# Designing a nanobody against PqqD

How can flexible loops grip a surface that mixes oily side chains, charged groups and exposed backbone? This site on coenzyme PQQ synthesis protein D (PqqD) from Synechococcales is built largely from strands, and a binder must compensate for the water it strips from their polar groups.

Target sequence: MSFQRLMTSSTKRFKQHHHAVCTELDGEVALFQSKTCDYLVLNETGSAIWKVLKAQPTLPEICKHLQDEYEVAPDECKLSVEAWLEAALEKNVIVVVDD

Starting nanobody: EVQLVESGGGLVQAGDSLRLSCTASGRTSSIFLAAWFRQAPGKEREFVSVIAWRGGATDYADSVRGRFSISADSAKNTVYLQMNSLKPEDTAVYYCAVVLRSSDGEYRLGSDDAHWGQGTQVTVSS

Computed backbone of the complex, before any changes:
Amino acid sequence: MSFQRLMTSSTKRFKQHHHAVCTELDGEVALFQSKTCDYLVLNETGSAIWKVLKAQPTLPEICKHLQDEYEVAPDECKLSVEAWLEAALEKNVIVVVDD
Amino acid sequence: EVQLVESGGGLVQAGDSLRLSCTASGRTSSIFLAAWFRQAPGKEREFVSVIAWRGGATDYADSVRGRFSISADSAKNTVYLQMNSLKPEDTAVYYCAVVLRSSDGEYRLGSDDAHWGQGTQVTVSS
Repeated sequence: MSFQRLMTSSTKRFKQHHHAVCTELDGEVALFQSKTCDYLVLNETGSAIWKVLKAQPTLPEICKHLQDEYEVAPDECKLSVEAWLEAALEKNVIVVVDD
Repeated sequence: EVQLVESGGGLVQAGDSLRLSCTASGRTSSIFLAAWFRQAPGKEREFVSVIAWRGGATDYADSVRGRFSISADSAKNTVYLQMNSLKPEDTAVYYCAVVLRSSDGEYRLGSDDAHWGQGTQVTVSS
């Protein structure tokens, strides 16, 4: 399934990869994927998304959370979350929840 | 700049335990993660275990899960690997590595962004 088809399906849920070790230093959050040894540093928005993933949300649920916490337009929020999810899937730090 | 010194390796019998230490010096306040890797003769270096320098989250390779335990004492700038129920297959040079805060967004341990120790030999006889 292509990323575009995955993102147009508002029913897909996302979760943290169990091999993605998370750490924080001076406001920077880093993820280490222990299977690939890849490393990803998250900014404030990425850290907020990462924390919401514990609830295994859909894309609309992620956007709702961010709009409740930040002043962001719905279209801008959706685009930013989609970009973040695409990058995180590519780095194997998150996964799609099986139905 | 960080320097790493591993110690605690040796020759042991199958079923024995051994504790490795890795002490960091230099700019240790920048350490995000510490990890153990190992390399057996004729094989590629493989991941063993990782620990978040703060917060203490850990992960392990499947081959050592339940037998090995990683820990850190950030006050002593030291990471440990407790190795229990050792098998001949665990024979390798064990390396510690750290990932520093000022790294670019994405990279792998074992590249220019990681600092490695010189290694300590663990030999497990049957």

Numbering runs sequentially along each chain, without an antibody scheme. All structures and binding outcomes here are computed, not measured. Each variant is made from the template, meaning the best design so far.

## 1. R54Y/E106Y

The starting nanobody has no reliably modelled position on the target, so Arg54 in its CDR2 loop and Glu106 in CDR3 have no assigned partners. Would R54Y/E106Y be a step backward?

Prediction: No, a large step forward, and this variant becomes the template.

Tyr54 makes a backbone hydrogen bond to target Thr23 and rests on Leu25. Binder Tyr106 hydrogen-bonds to target Asp38 and lies against Leu40 and Lys91. Rings plausibly suit these leucines better than charges do, though neither replacement is tested alone.

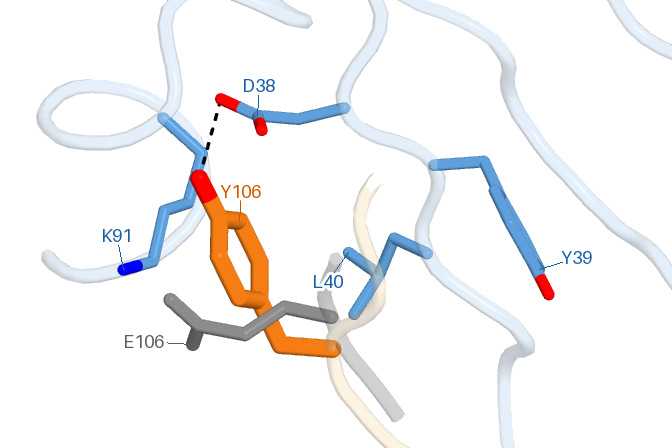
E106Y beside target Asp38, Leu40 and Lys91, with the old side chain gray, the new one orange and target residues blue. Here and below, any dashes link polar atoms that lie close in one sampled model; the text counts only contacts that most of the models share.

## 2. L33T/R108N

Leu33 in CDR1 touches target Thr23 and Phe32, while Arg108 in CDR3 forms a salt bridge with target Asp38. What does L33T/R108N mean for target engagement?

Prediction: Probably little change, so the template stays.

Thr33 keeps target Phe32 and hydrogen-bonds to Tyr39, while binder Asn108 bonds to target Asp38 and the Thr36 backbone. These bonds may offset the lost salt bridge and packing.

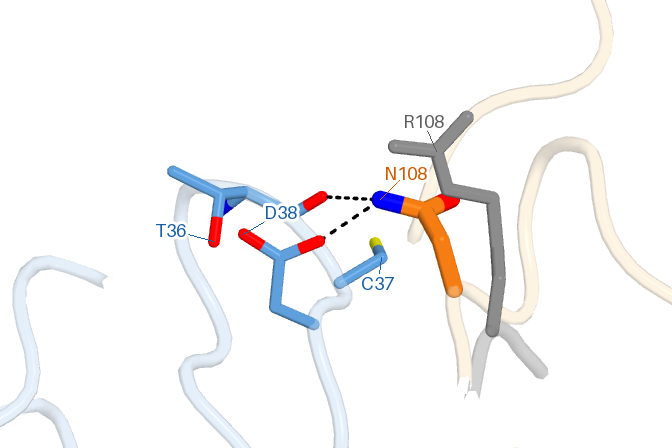
R108N beside target Thr36, Cys37 and Asp38.

## 3. D104S

Asp104 in CDR3 leans on target Asn43. What does D104S do to affinity?

Prediction: Leaves it about unchanged, and the template stands.

Serine keeps the same contact, suggesting that the negative charge adds little.

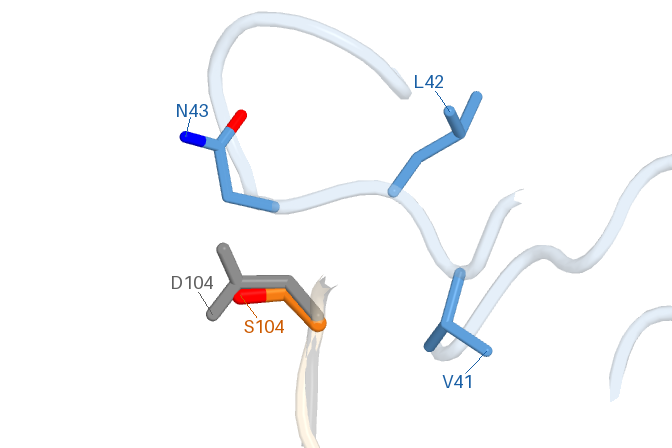
D104S near target Val41, Leu42 and Asn43.

## 4. Y54T

Binder Tyr54 covers target Leu25 and bonds through backbone to Thr23. Would Y54T set the binder back?

Prediction: Yes, modelled binding worsens greatly, and tyrosine stays.

Threonine hydrogen-bonds to target Thr23 and the Glu24 backbone but leaves Leu25. Polar bonds, which compete with water, apparently cannot replace that hydrophobic cover.

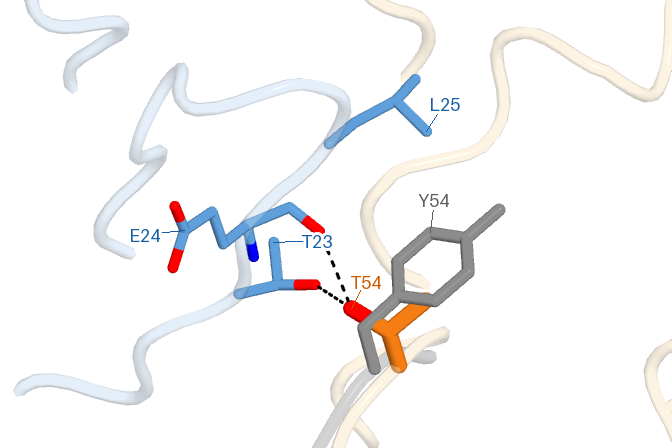
Y54T beside target Thr23, Glu24 and Leu25.

## 5. F32Q/D104L

Binder Phe32 in CDR1 contacts target Thr23, Glu28 and Ala30, with a backbone hydrogen bond to Thr23. Binder Asp104 touches target Asn43. How does F32Q/D104L affect engagement?

Prediction: Probably weaker engagement, so neither replacement is kept.

Gln32 only grazes target Thr23 and Tyr39, and binder Leu104 shifts to target Val41. Lost packing at position 32 is a possible cause, but the two effects are not separated.

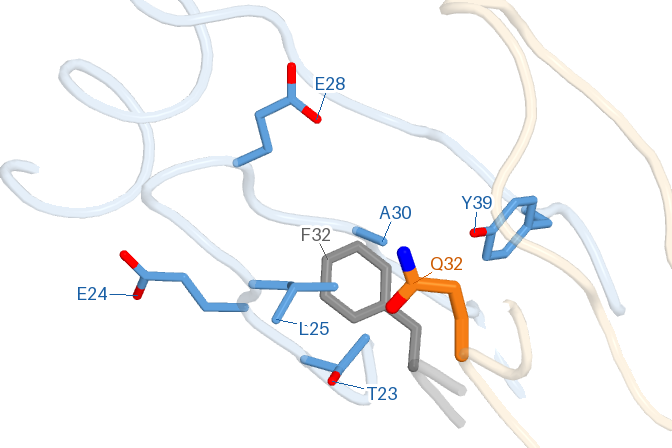
F32Q near target Thr23, Glu28, Ala30 and Tyr39.

## 6. F32N/V50I

Binder Phe32 again starts against target Thr23, Glu28 and Ala30, while Val50 in CDR2 meets target Val21 and Phe32. What happens to affinity with F32N/V50I?

Prediction: It stays about level, and the template is retained.

Asn32 hydrogen-bonds to target Tyr39, and Ile50 keeps only target Phe32. Binder Arg101 gains contact with target Leu25 and a salt bridge to Asp26, which may help compensate for the missing ring.

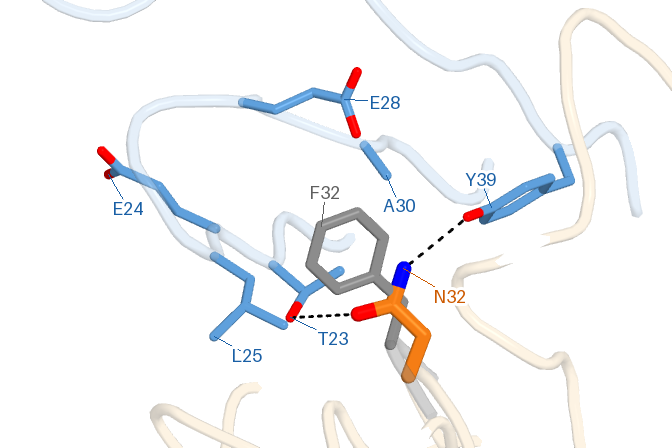
F32N near target Thr23, Ala30 and Tyr39.

## 7. F32L/S102R

Ser102 in CDR3 merely brushes target Val41, and binder Phe32 lies on target Thr23, Glu28 and Ala30. Would F32L/S102R be a step backward?

Prediction: No, a step forward, and both replacements enter the template.

Leu32 preserves the backbone bond to target Thr23 and reaches Leu25. Binder Arg102 lies against target Tyr39 and hydrogen-bonds to it, while binder Arg101 pairs with target Asp26. The gain could come from either replacement or both.

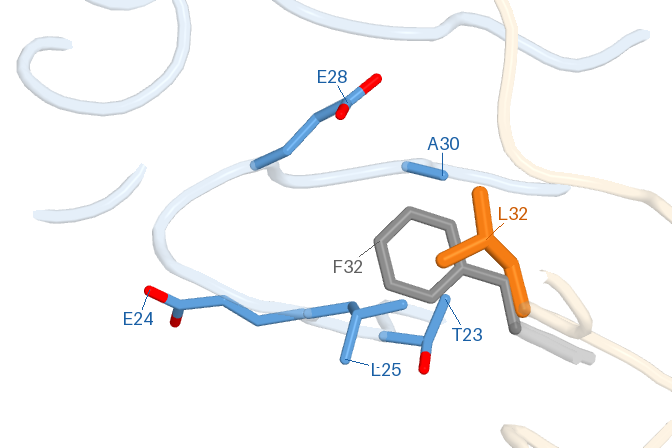
F32L beside target Thr23, Leu25, Glu28 and Ala30.

## 8. L33F

Binder Leu33 sits against target Thr23 and Phe32. What consequence does L33F have for engagement?

Prediction: Probably stronger engagement, and Phe33 is carried forward.

The ring keeps both partners and adds target Val21, Ala30 and Leu31. Fuller coverage of this hydrophobic patch seems to outweigh the loss of binder Leu32's backbone bond.

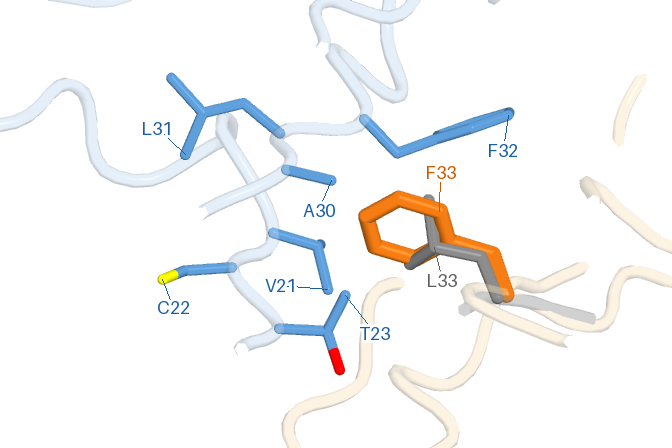
L33F among target Val21, Thr23, Ala30, Leu31 and Phe32.

## 9. L32P

Binder Leu32 rests on target Thr23 and Leu25. What does L32P do to affinity?

Prediction: Lowers it, so leucine stays.

Proline trades both partners for target Tyr39, which binder Arg102 no longer holds. Its constrained backbone may reshape CDR1 and disturb the neighboring loop.

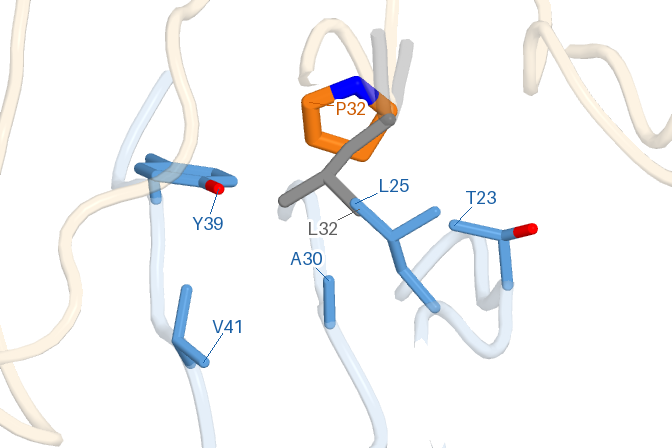
L32P near target Thr23, Leu25 and Tyr39.

## 10. Y54N/Y107V

Binder Tyr54 contacts target Thr23 and Leu25. Tyr107 in CDR3 lies against target Tyr39, their backbones hydrogen-bonded. Would Y54N/Y107V lose ground?

Prediction: Yes, computed binding worsens, and both tyrosines remain.

Asn54 bonds to target Thr23 and Glu24 but abandons Leu25, as threonine does. Binder Val107 touches target Val41 and loses the backbone pairing. Either loss could contribute.

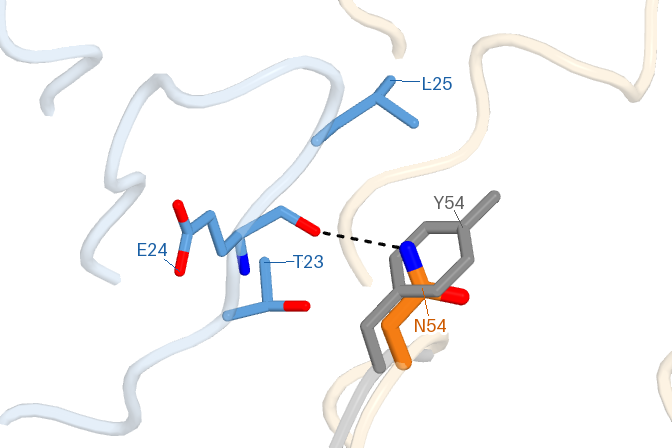
Y54N beside target Thr23, Glu24 and Leu25.

## 11. L32F/F33L

Binder Leu32 touches target Thr23 and Leu25, while binder Phe33 spans the patch around target Val21 and Ala30. How does swapping them, L32F/F33L, affect engagement?

Prediction: Probably much weaker engagement, and the swap is dropped.

Binder Phe32 regains its earlier contacts, but Leu33 reaches only target Thr23 and Phe32, and the salt bridge to target Asp26 disappears. Composition is unchanged, so the ring's placement appears to matter. Arg102 does not make up for the reversal.

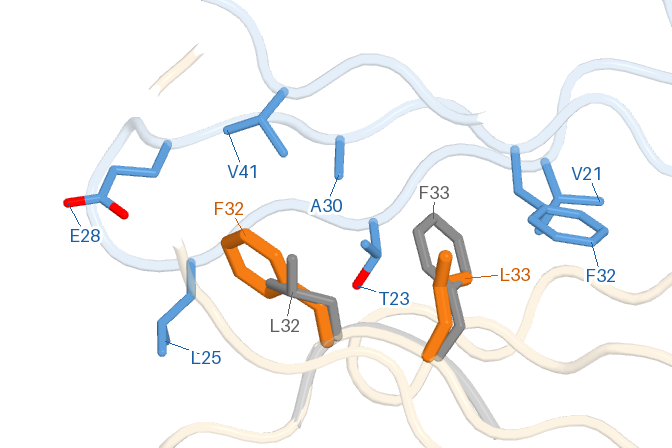
L32F/F33L near target Val21, Thr23, Leu25, Ala30 and Phe32.

## 12. L109I

Leu109 in CDR3 contacts target Phe32 and Tyr39 and pairs its backbone with Cys37. Where does L109I leave affinity?

Prediction: About where it is, so the template stays.

Isoleucine retains the backbone bond and target Phe32, exchanging packing on Tyr39 for Cys37. Either hydrophobic shape seems to fit.

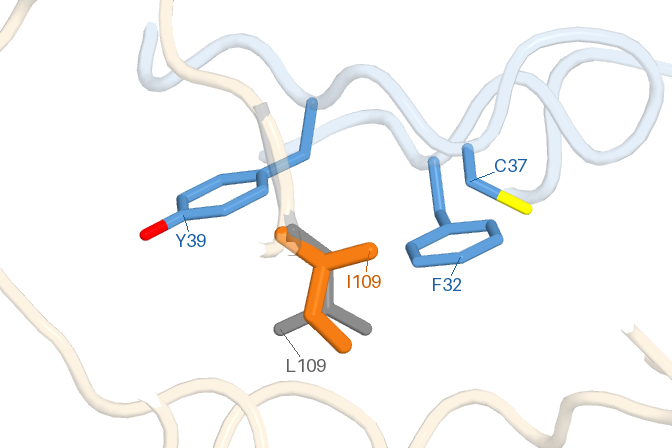
L109I beside target Phe32, Cys37 and Tyr39.

## 13. D59T/G105I

Asp59 in CDR2 hydrogen-bonds to target His19 and Ser34, and Gly105 in CDR3 pairs with the backbone of target Val41. Would D59T/G105I be a step backward?

Prediction: Yes, expected binding worsens sharply, and neither is kept.

Thr59 loses both bonds and touches target Val21, while Ile105 finds no lasting contact. A branched side chain may prevent the backbone shape that glycine allows, but the blame cannot be divided.

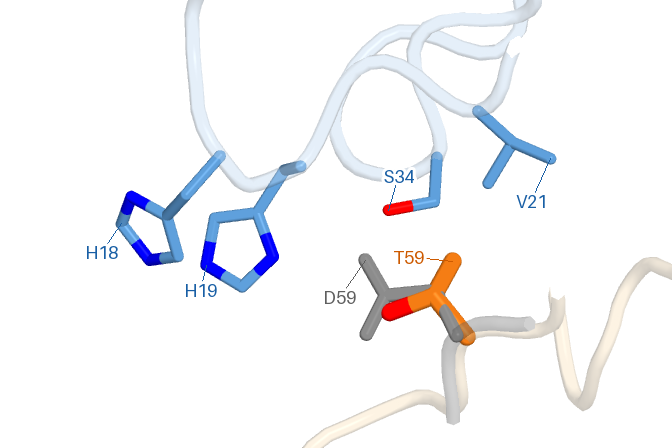
D59T near target His19, Val21 and Ser34.

## 14. V99M

Val99 in CDR3 meets the rings of target Phe32 and Tyr39. What follows for engagement from V99M?

Prediction: Probably no real change, and valine stays.

Methionine touches the same rings. Binder Leu100 gains a backbone bond to target Tyr39 as binder Arg102 lets go of it, possibly an even trade.

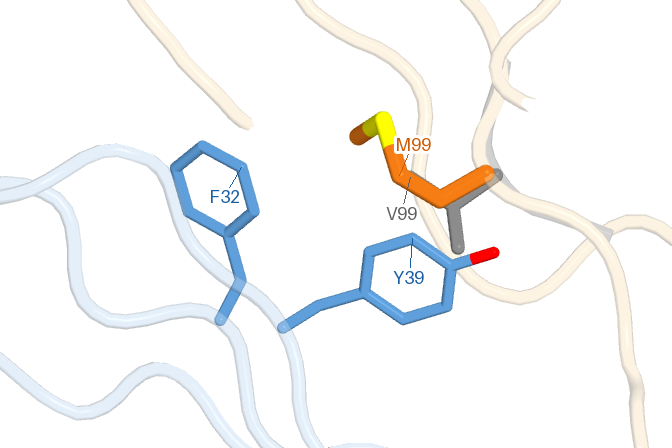
V99M beside target Phe32 and Tyr39.

## 15. L32I/G105A

Binder Leu32 lies on target Thr23 and Leu25, and binder Gly105 bonds to the backbone of target Val41. What does L32I/G105A do to affinity?

Prediction: Lowers it, and the template holds.

Both new residues only skim the target, and the Val41 bond is gone. The binder's arginines also release target Asp26 and Tyr39. Even modest shape changes may unseat these loops, though neither is isolated.

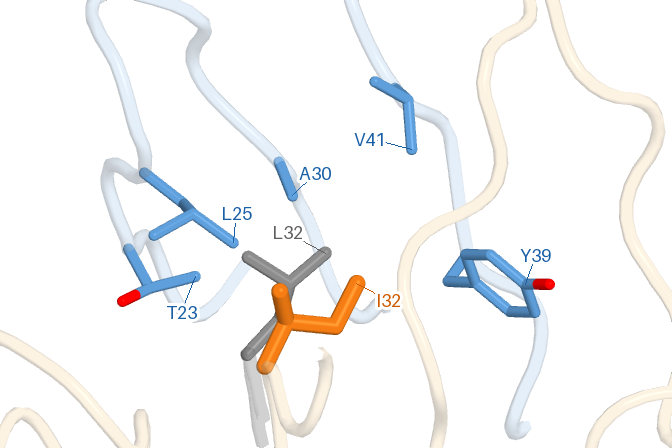
L32I near target Thr23, Leu25, Ala30 and Val41.

## 16. Y106T

Binder Tyr106 hydrogen-bonds to target Asp38 and covers Leu40 and Lys91. Would Y106T be a setback?

Prediction: No, more like standing still, and tyrosine remains.

Threonine loses target Asp38 but keeps the other two partners, suggesting that the ring and its hydrogen bond are dispensable.

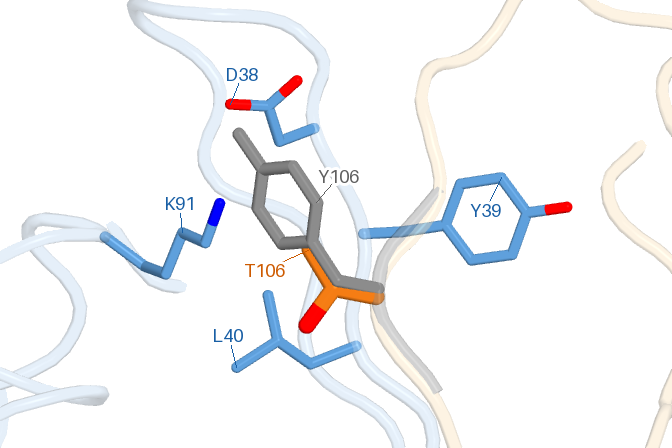
Y106T beside target Asp38, Leu40 and Lys91.

## What this target wants

The best design is variant 8, carrying F32L/L33F/R54Y/S102R/E106Y. It is predicted to bind far better than the start, with a confidently modelled interface.

Final sequence: EVQLVESGGGLVQAGDSLRLSCTASGRTSSILFAAWFRQAPGKEREFVSVIAWYGGATDYADSVRGRFSISADSAKNTVYLQMNSLKPEDTAVYYCAVVLRRSDGYYRLGSDDAHWGQGTQVTVSS

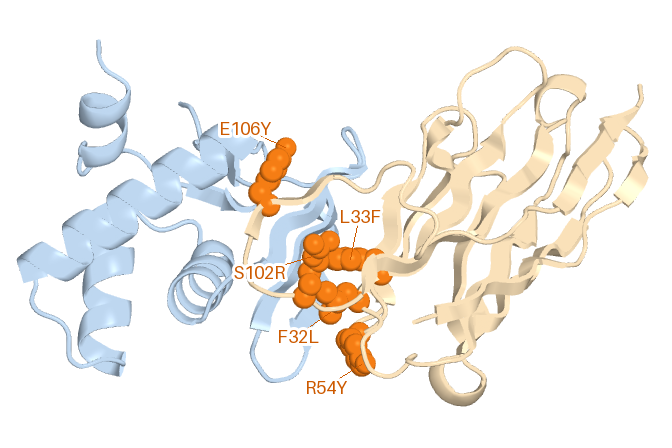
The final complex, with the target pale blue, the binder pale orange and side chains that differ from the start as orange spheres.

The predictions most clearly favor three binder side chains: phenylalanine at 33 over the target's hydrophobic patch, and leucine at 32 and tyrosine at 54 against target Thr23 and Leu25.

They also favor CDR3 running along a target strand, with binder Gly105, Tyr107 and Leu109 pairing backbones with target Val41, Tyr39 and Cys37. Around this core, binder Asp59 bonds to target His19 and Ser34, binder Arg101 meets target Asp26 and Glu28, and binder Arg102 holds target Tyr39, though their individual worth is untested.

Binder positions 99 and 109 each accept another hydrophobic residue, 104 accepts serine, and 106 accepts threonine. The predictions argue against small polar residues at 54, proline at 32 and moving the ring from 33 to 32. Less certainly, since the evidence comes from paired replacements, they discourage removing Asp59 or adding a side chain at Gly105.